# Changing a nanobody against a bacterial DUF4143 domain-containing protein

Target sequence: MISRYGKTNEKILSPKKVYVADLGIKNLFTGFRDKGSSFENYVYTKIKNKDPHYIYENGIEIDFITSDKTIIEVKYNSDFNAKQKALFESFSENEKIIIKNIHDIEMLNN

Starting nanobody, numbered sequentially along the chain: QVQLQESGGGLVQAGGSLRLSCAASGSSISNKSAGWYRQAPGKEREFVAAILSRGGTSYADSVKGRFTISRDNAKNTVYLQMNSLKPEDTAVYYCAVGKYLSSEFDYWGQGTQVTVSS

This is the structural model for those sequences.
Amino acid sequence: MISRYGKTNEKILSPKKVYVADLGIKNLFTGFRDKGSSFENYVYTKIKNKDPHYIYENGIEIDFITSDKTIIEVKYNSDFNAKQKALFESFSENEKIIIKNIHDIEMLNN
Amino acid sequence: QVQLQESGGGLVQAGGSLRLSCAASGSSISNKSAGWYRQAPGKEREFVAAILSRGGTSYADSVKGRFTISRDNAKNTVYLQMNSLKPEDTAVYYCAVGKYLSSEFDYWGQGTQVTVSS
Repeated sequence: MISRYGKTNEKILSPKKVYVADLGIKNLFTGFRDKGSSFENYVYTKIKNKDPHYIYENGIEIDFITSDKTIIEVKYNSDFNAKQKALFESFSENEKIIIKNIHDIEMLNN
Repeated sequence: QVQLQESGGGLVQAGGSLRLSCAASGSSISNKSAGWYRQAPGKEREFVAAILSRGGTSYADSVKGRFTISRDNAKNTVYLQMNSLKPEDTAVYYCAVGKYLSSEFDYWGQGTQVTVSS
């Protein structure tokens, strides 16, 4: 479960996002109808120990920001819309990673 | 607007070393992310190494401990030091630069061939 990125009130008062902590590879690629949501959860499992939060501003969401202020967006068979891209880019001092497929997971290796 | 020029590829025996360079022109890349990718014949392009705008690095598992990415901001250049080369490292190596670390970088070089003989 991750909270919204922000000051203490925003973290406490905003909805939490729920992720499965233990995800089988079968679930990731053969599971339910929503492979994009399953892939996002897989990325969460790779970064869960980096204290991730979600970004939410004016109805626009970005998937993760980690404790080192790296912003990570998961784009499985999808692209930014203009509003999301503008929000993403407004974080001009943050390192940014876009994960599009399973082969991109190694970009998260430190 | 940014143009990338790779150099340093060639033929080398297994166990040898090469240093690839990626010289950028047009604008500074010091505040951008950069990466190296490679593509062997009949294979999809794959991630090798990246250096983020603030200096964080990441590596593919297949090259970790053998390859080192670095940059020299004064020369507007990104490097890939490749040690303990193996025949499976044979590929065309591409440099890429962009605002973000992404397999869809804004700017790509033309590629340089690396061939590792056994």

All structures and binding effects described here are computed, not measured.

## Step 1: Y59S and S103G

The binder's Y59, in CDR2, hydrogen-bonds through its backbone to target N109, while S103, in CDR3, grazes target K100, D104 and M107. What follows if both shrink?

Predicted binding is greatly reduced, so the starting design remains the template, the best design so far. No reliable pose emerges. Losing the aromatic ring or loosening CDR3 with glycine could be responsible.

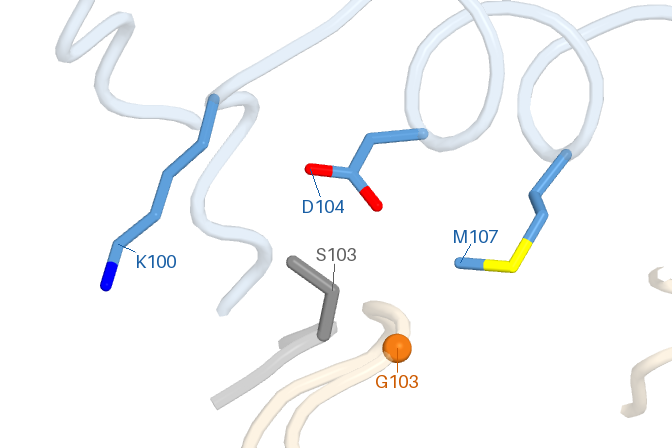
S103G near target K100, D104 and M107, with the old side chain gray, the new one orange and target residues blue. Throughout, dashed lines are the polar contacts of just the one model drawn; the text goes by what most predictions agree on, which may be fewer bonds.

## Step 2: Y100N

In CDR3, Y100 lies against target F88, E89, K96 and I98 and hydrogen-bonds to E89. Can asparagine take its place?

This design ranks far worse and is dropped. The model cannot place it with confidence, perhaps because this template depends on the ring's broad contact.

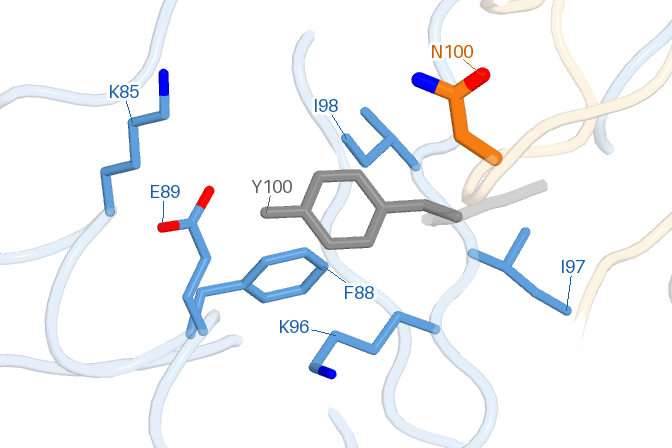
Y100N with target F88, E89, K96 and I98.

## Step 3: G56Y

G56, in CDR2, only brushes target E95. What does adding a ring do?

It is predicted to destabilize the complex severely and is discarded. With no dependable pose, one can only infer that the loop may need glycine's small size or backbone freedom.

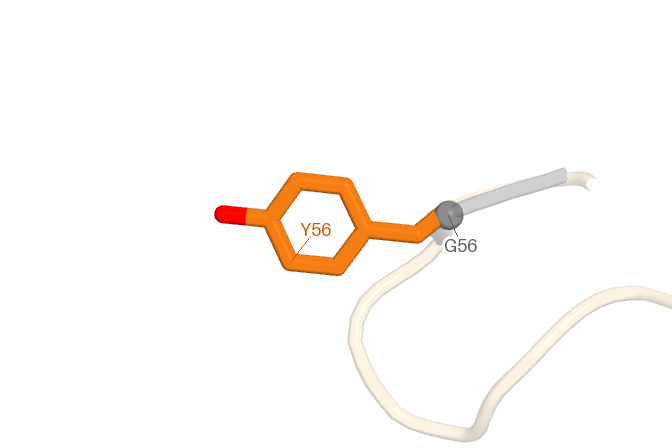
G56Y, with no target residue close enough to draw.

## Step 4: S58E

S58, in CDR2, rests on target M107 and hydrogen-bonds to its backbone. How does an acid fare here?

Predicted affinity is much lower, and the template stands. The binding mode is uncertain, but a carboxylate may sit poorly beside the methionine and its backbone oxygen.

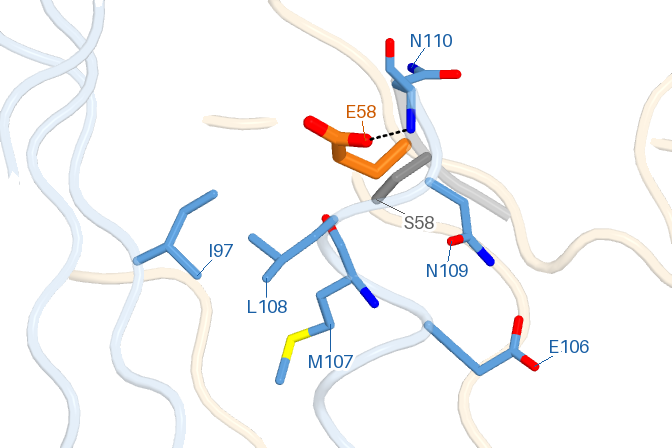
S58E with target E106, M107 and N109.

## Step 5: S58K

What if the same serine, with its contacts to target M107, becomes lysine?

The change is predicted to be roughly neutral and is not kept. K58 packs against target M107 and N109 and hydrogen-bonds to N110. These gains may be offset by the nearby positive charge of target K50 and the loss of a backbone hydrogen bond from binder S53 to target E95.

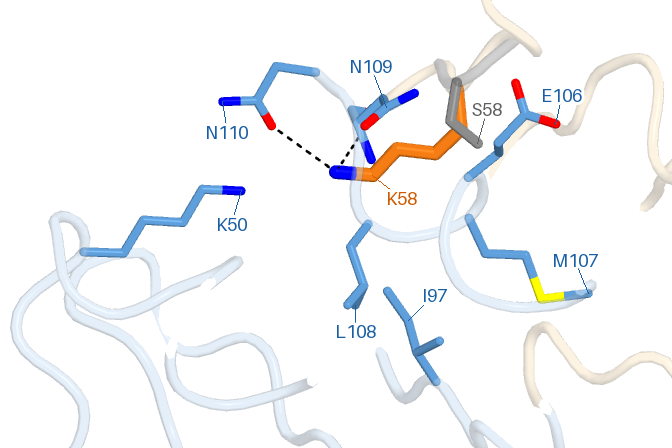
S58K with target K50, M107, N109 and N110.

## Step 6: G55E and L101S

G55, in CDR2, grazes target E95. L101, in CDR3, forms backbone-to-backbone hydrogen bonds with target K96 and I98 and packs against I97 and M107. What happens when both become polar?

The pair is predicted to be strongly deleterious and is rejected. No convincing pose is found. Serine gives up hydrophobic packing, and the added acid could repel target E95; either might explain the result.

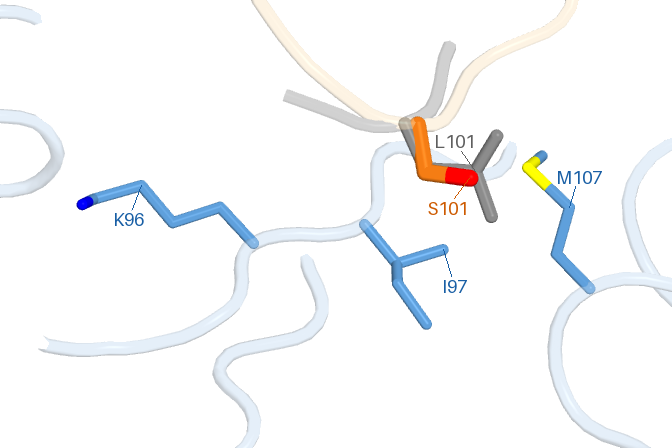
L101S with target K96, I97 and M107.

## Step 7: S33V, S58I and Y100N

S33, in CDR1, has no consistent target contact, S58 bonds to target M107, and Y100 covers target F88, E89, K96 and I98. How do these three changes combine?

Predicted affinity is higher, and this design becomes the template. V33 just reaches target E95, I58 packs against M107 and N109, and N100 keeps contact with K96 and I98.

Since Y100N alone was very costly, one or both of its partners evidently make the difference. Isoleucine's nonpolar fit against methionine is a plausible reason, though it is never tried alone.

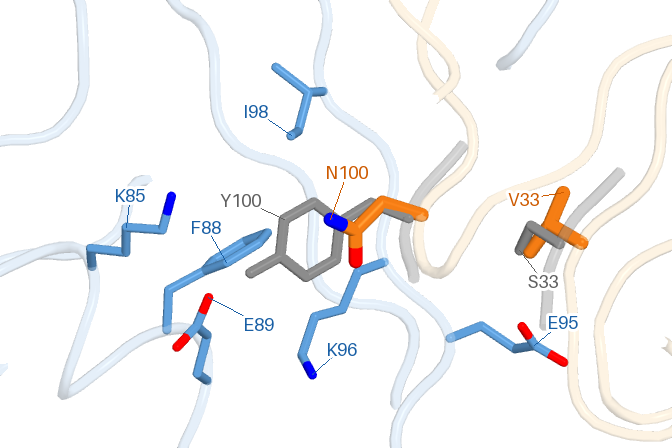
Y100N and S33V with target F88, E95, K96 and I98.

## Step 8: R54K and E104D

R54, in CDR2, hydrogen-bonds to the backbone of target E93, packs on E95 and bonds to it through its own backbone. E104, in CDR3, forms a salt bridge with target K100. What comes of shortening both while keeping their charges?

The design ranks better and takes over as the template. K54 and D104 make the same contacts as their predecessors, so the contacts do not explain the gain.

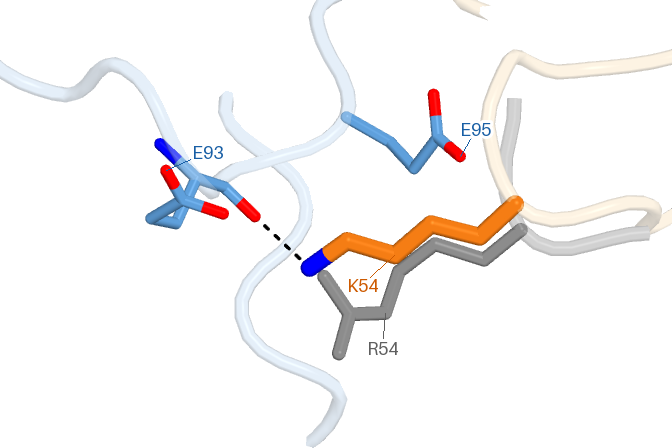
R54K with target E93 and E95.

## Step 9: K54R, N100R and D104M

The binder's K54 engages target E93 and E95, its N100 touches K96 and I98, and its D104 pairs with K100. How do two arginines and a methionine compare?

They are predicted to destabilize the complex greatly, leaving the template as it is. No trustworthy pose results. Arginine at 54 was tolerated earlier, so suspicion falls on the forfeited salt bridge or the new positive charge near target K96.

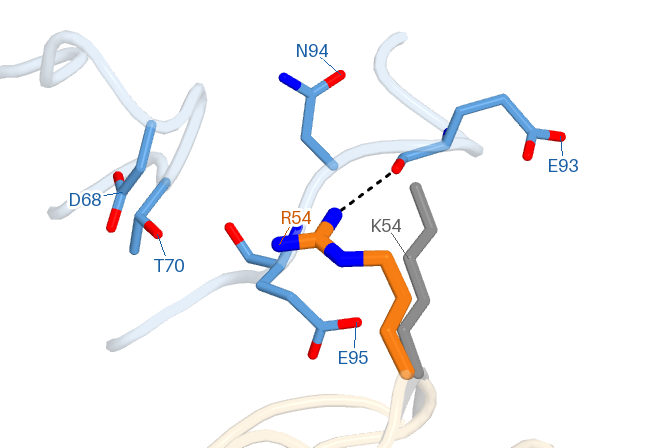
K54R with target E93, N94 and E95.

## Step 10: L101H and S102N

L101 pairs with the target strand from K96 to I98, and neighboring S102 leans on target I98. Can histidine and asparagine serve here?

Predicted binding is sharply reduced, and neither change is kept. The nanobody docks differently, with H101 grazing target N81 and K83, and N102 grazing N81. Losing leucine's hydrophobic anchor may undo the strand pairing, although S102N could contribute.

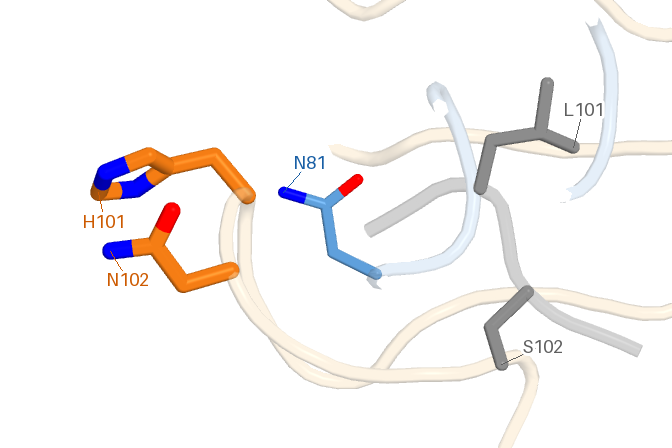
L101H and S102N near target N81, with the old binder overlaid on the new pose.

## Step 11: S103Y

In this template, binder S103 hydrogen-bonds to target D104. What does tyrosine's larger side chain bring?

The variant ranks much worse and is set aside. Its pose is unresolved, but a ring probably cannot put its hydroxyl where serine does and may crowd the site.

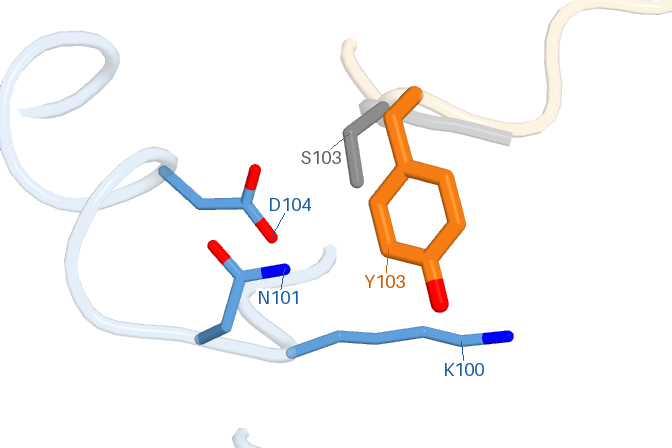
S103Y with target K100, N101 and D104.

## Step 12: S103L and D104S

Binder S103 bonds to target D104, and binder D104 forms the salt bridge with target K100. What is the effect of leucine and serine in their places?

Predicted affinity is far lower, so the template is retained. The model settles on no firm pose. Leucine cannot make the side-chain hydrogen bond and serine cannot make the salt bridge, so two neighboring polar links are presumably lost together.

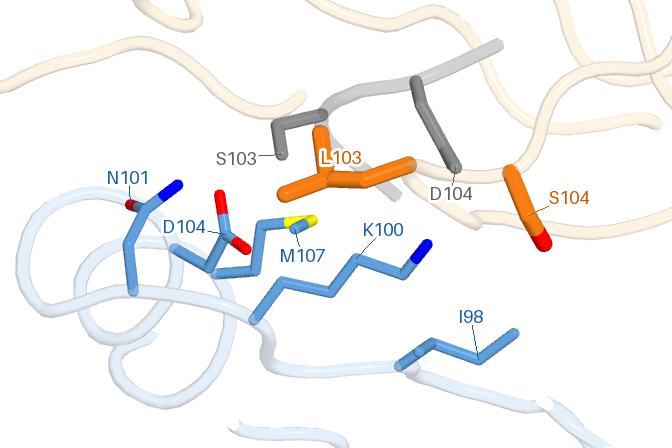
S103L and D104S with target K100, D104 and M107.

## Step 13: T57H, Y59M and D104S

The backbones of T57 and Y59, in CDR2, hydrogen-bond to target N110 and N109 respectively, while binder D104 pairs with target K100. How does this trio fare?

It is predicted to be deleterious and is not adopted. M59 keeps its backbone bond, but H57 only skims target N110, and S104 offers target K100 a hydrogen bond in place of a salt bridge. Either weakened link could account for the decline.

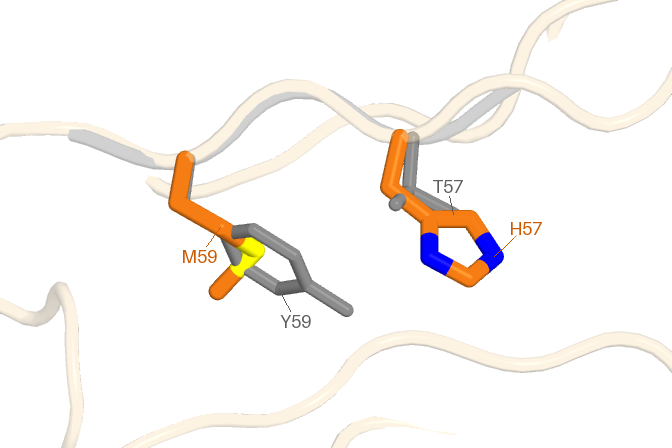
Y59M and T57H, with no target residue close enough to draw.

## Step 14: L52R

L52, in CDR2, packs against target E95. What happens with a positive charge beside that acid?

Predicted binding is heavily reduced, and leucine stays. R52 does form a salt bridge with target E95 and a hydrogen bond to T70, but it also approaches the like-charged target K50. Binder K54 loses its hydrogen bonds to target E93 and E95, and framework E44 loses one to target H103. The new ion pair seems to cost more than it supplies.

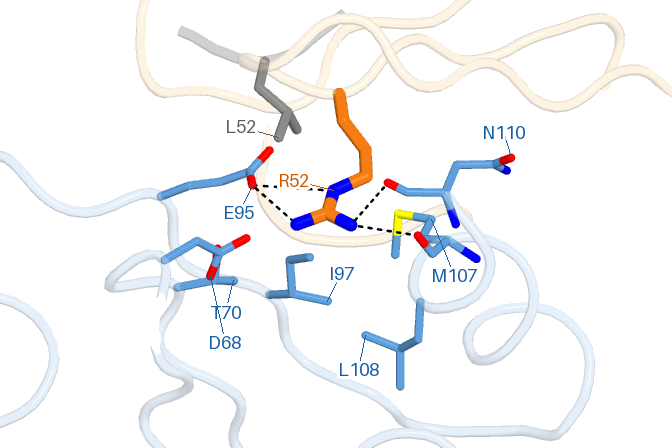
L52R with target D68, T70 and E95.

## Step 15: L52M and K99Y

L52 rests on target E95, and K99, in CDR3, forms a salt bridge with target E89. What do methionine and tyrosine do here?

The design ranks worse, so the template holds. In an altered pose, M52 touches target E95 and M107. Y99 spreads over target F88, E89 and K96 to I98, hydrogen-bonding to E89 and pairing backbones with I98. These added contacts may not repay the lost salt bridge and the rearrangement.

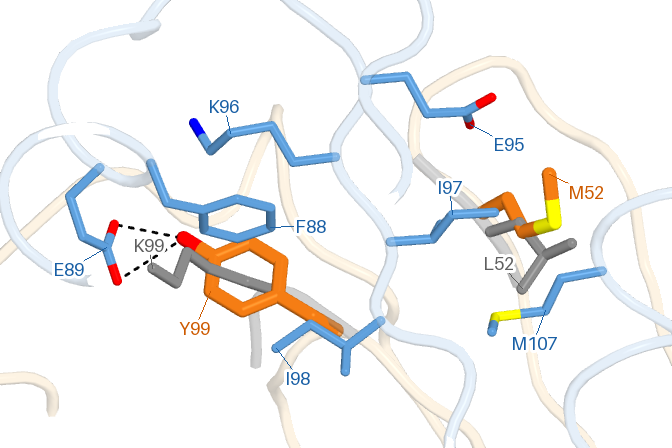
K99Y and L52M with target F88, E89, E95, I98 and M107, with the old binder overlaid on the new pose.

## Step 16: L101I and S102R

L101 packs on target I97 and M107 while pairing with the strand, and S102 touches target I98. How do an isomer of leucine and a long basic residue perform?

The combination is predicted to be highly deleterious and is abandoned. No credible pose is obtained. Isoleucine branches closer to the backbone and may fit poorly, or arginine may crowd the strand near target K100.

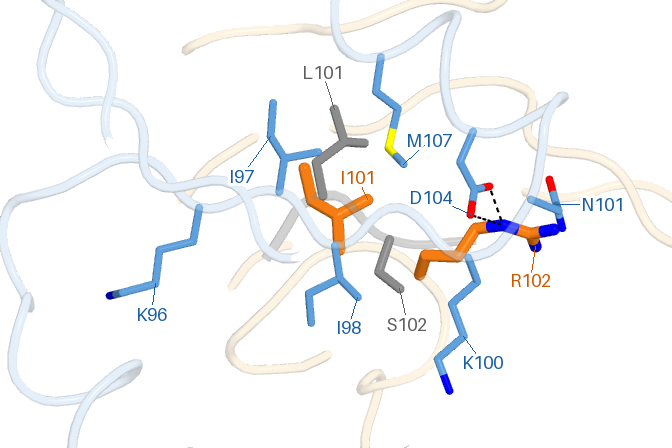
L101I and S102R with target I97, I98, K100 and M107.

## Step 17: F105M

F105, in CDR3, makes no steady contact with the target. Does replacing it matter?

Methionine is predicted to stabilize the complex and enters the template. M105 has no steady target contact either, and binder S102 stops packing on target I98. The contacts leave the gain unexplained; an indirect effect on loop shape is possible.

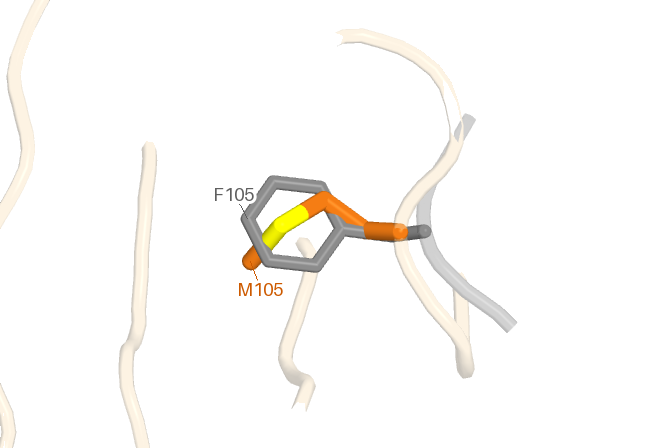
F105M, with no target residue close enough to draw.

## What the predictions favor

The best design carries S33V, R54K, S58I, Y100N, E104D and F105M. It ranks far better than the start, and its interface is modelled with confidence.

Final sequence: QVQLQESGGGLVQAGGSLRLSCAASGSSISNKVAGWYRQAPGKEREFVAAILSKGGTIYADSVKGRFTISRDNAKNTVYLQMNSLKPEDTAVYYCAVGKNLSSDMDYWGQGTQVTVSS

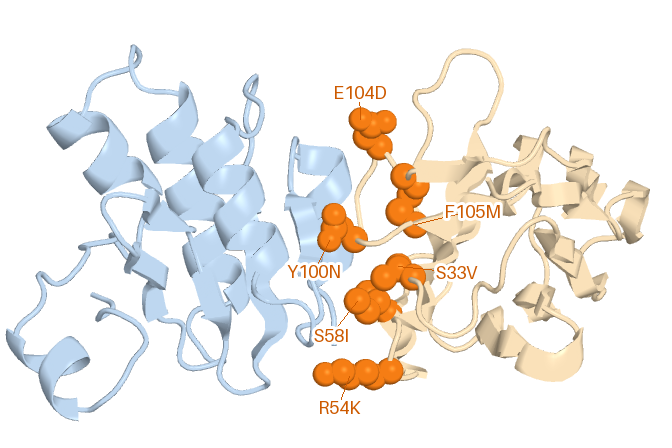
The final complex, with the target pale blue, the binder pale orange and side chains that differ from the start as orange spheres.

The predictions favor a CDR3 that pairs with target K96 and I98, with leucine at 101 against I97 and M107. Around it they favor lysine at 99 for target E89, a small hydroxyl at 103 for target D104, and an acid at 104 for target K100. Asparagine at 100 is favored only in combination, and methionine at 105 is preferred to phenylalanine.

In CDR2, the preferred residues are leucine at 52 and lysine at 54 by target E93 and E95, with isoleucine at 58 against M107. Binder Y37 and F47, both in the framework, also cover that methionine, while binder Y59 and D61 hydrogen-bond to target N109.

The predictions argue against tyrosine at 56 or 103, glutamate at 58 and arginine at 52. Every design that replaces L101 or removes a charge at 99 or 104 also ranks worse, though each carries other changes.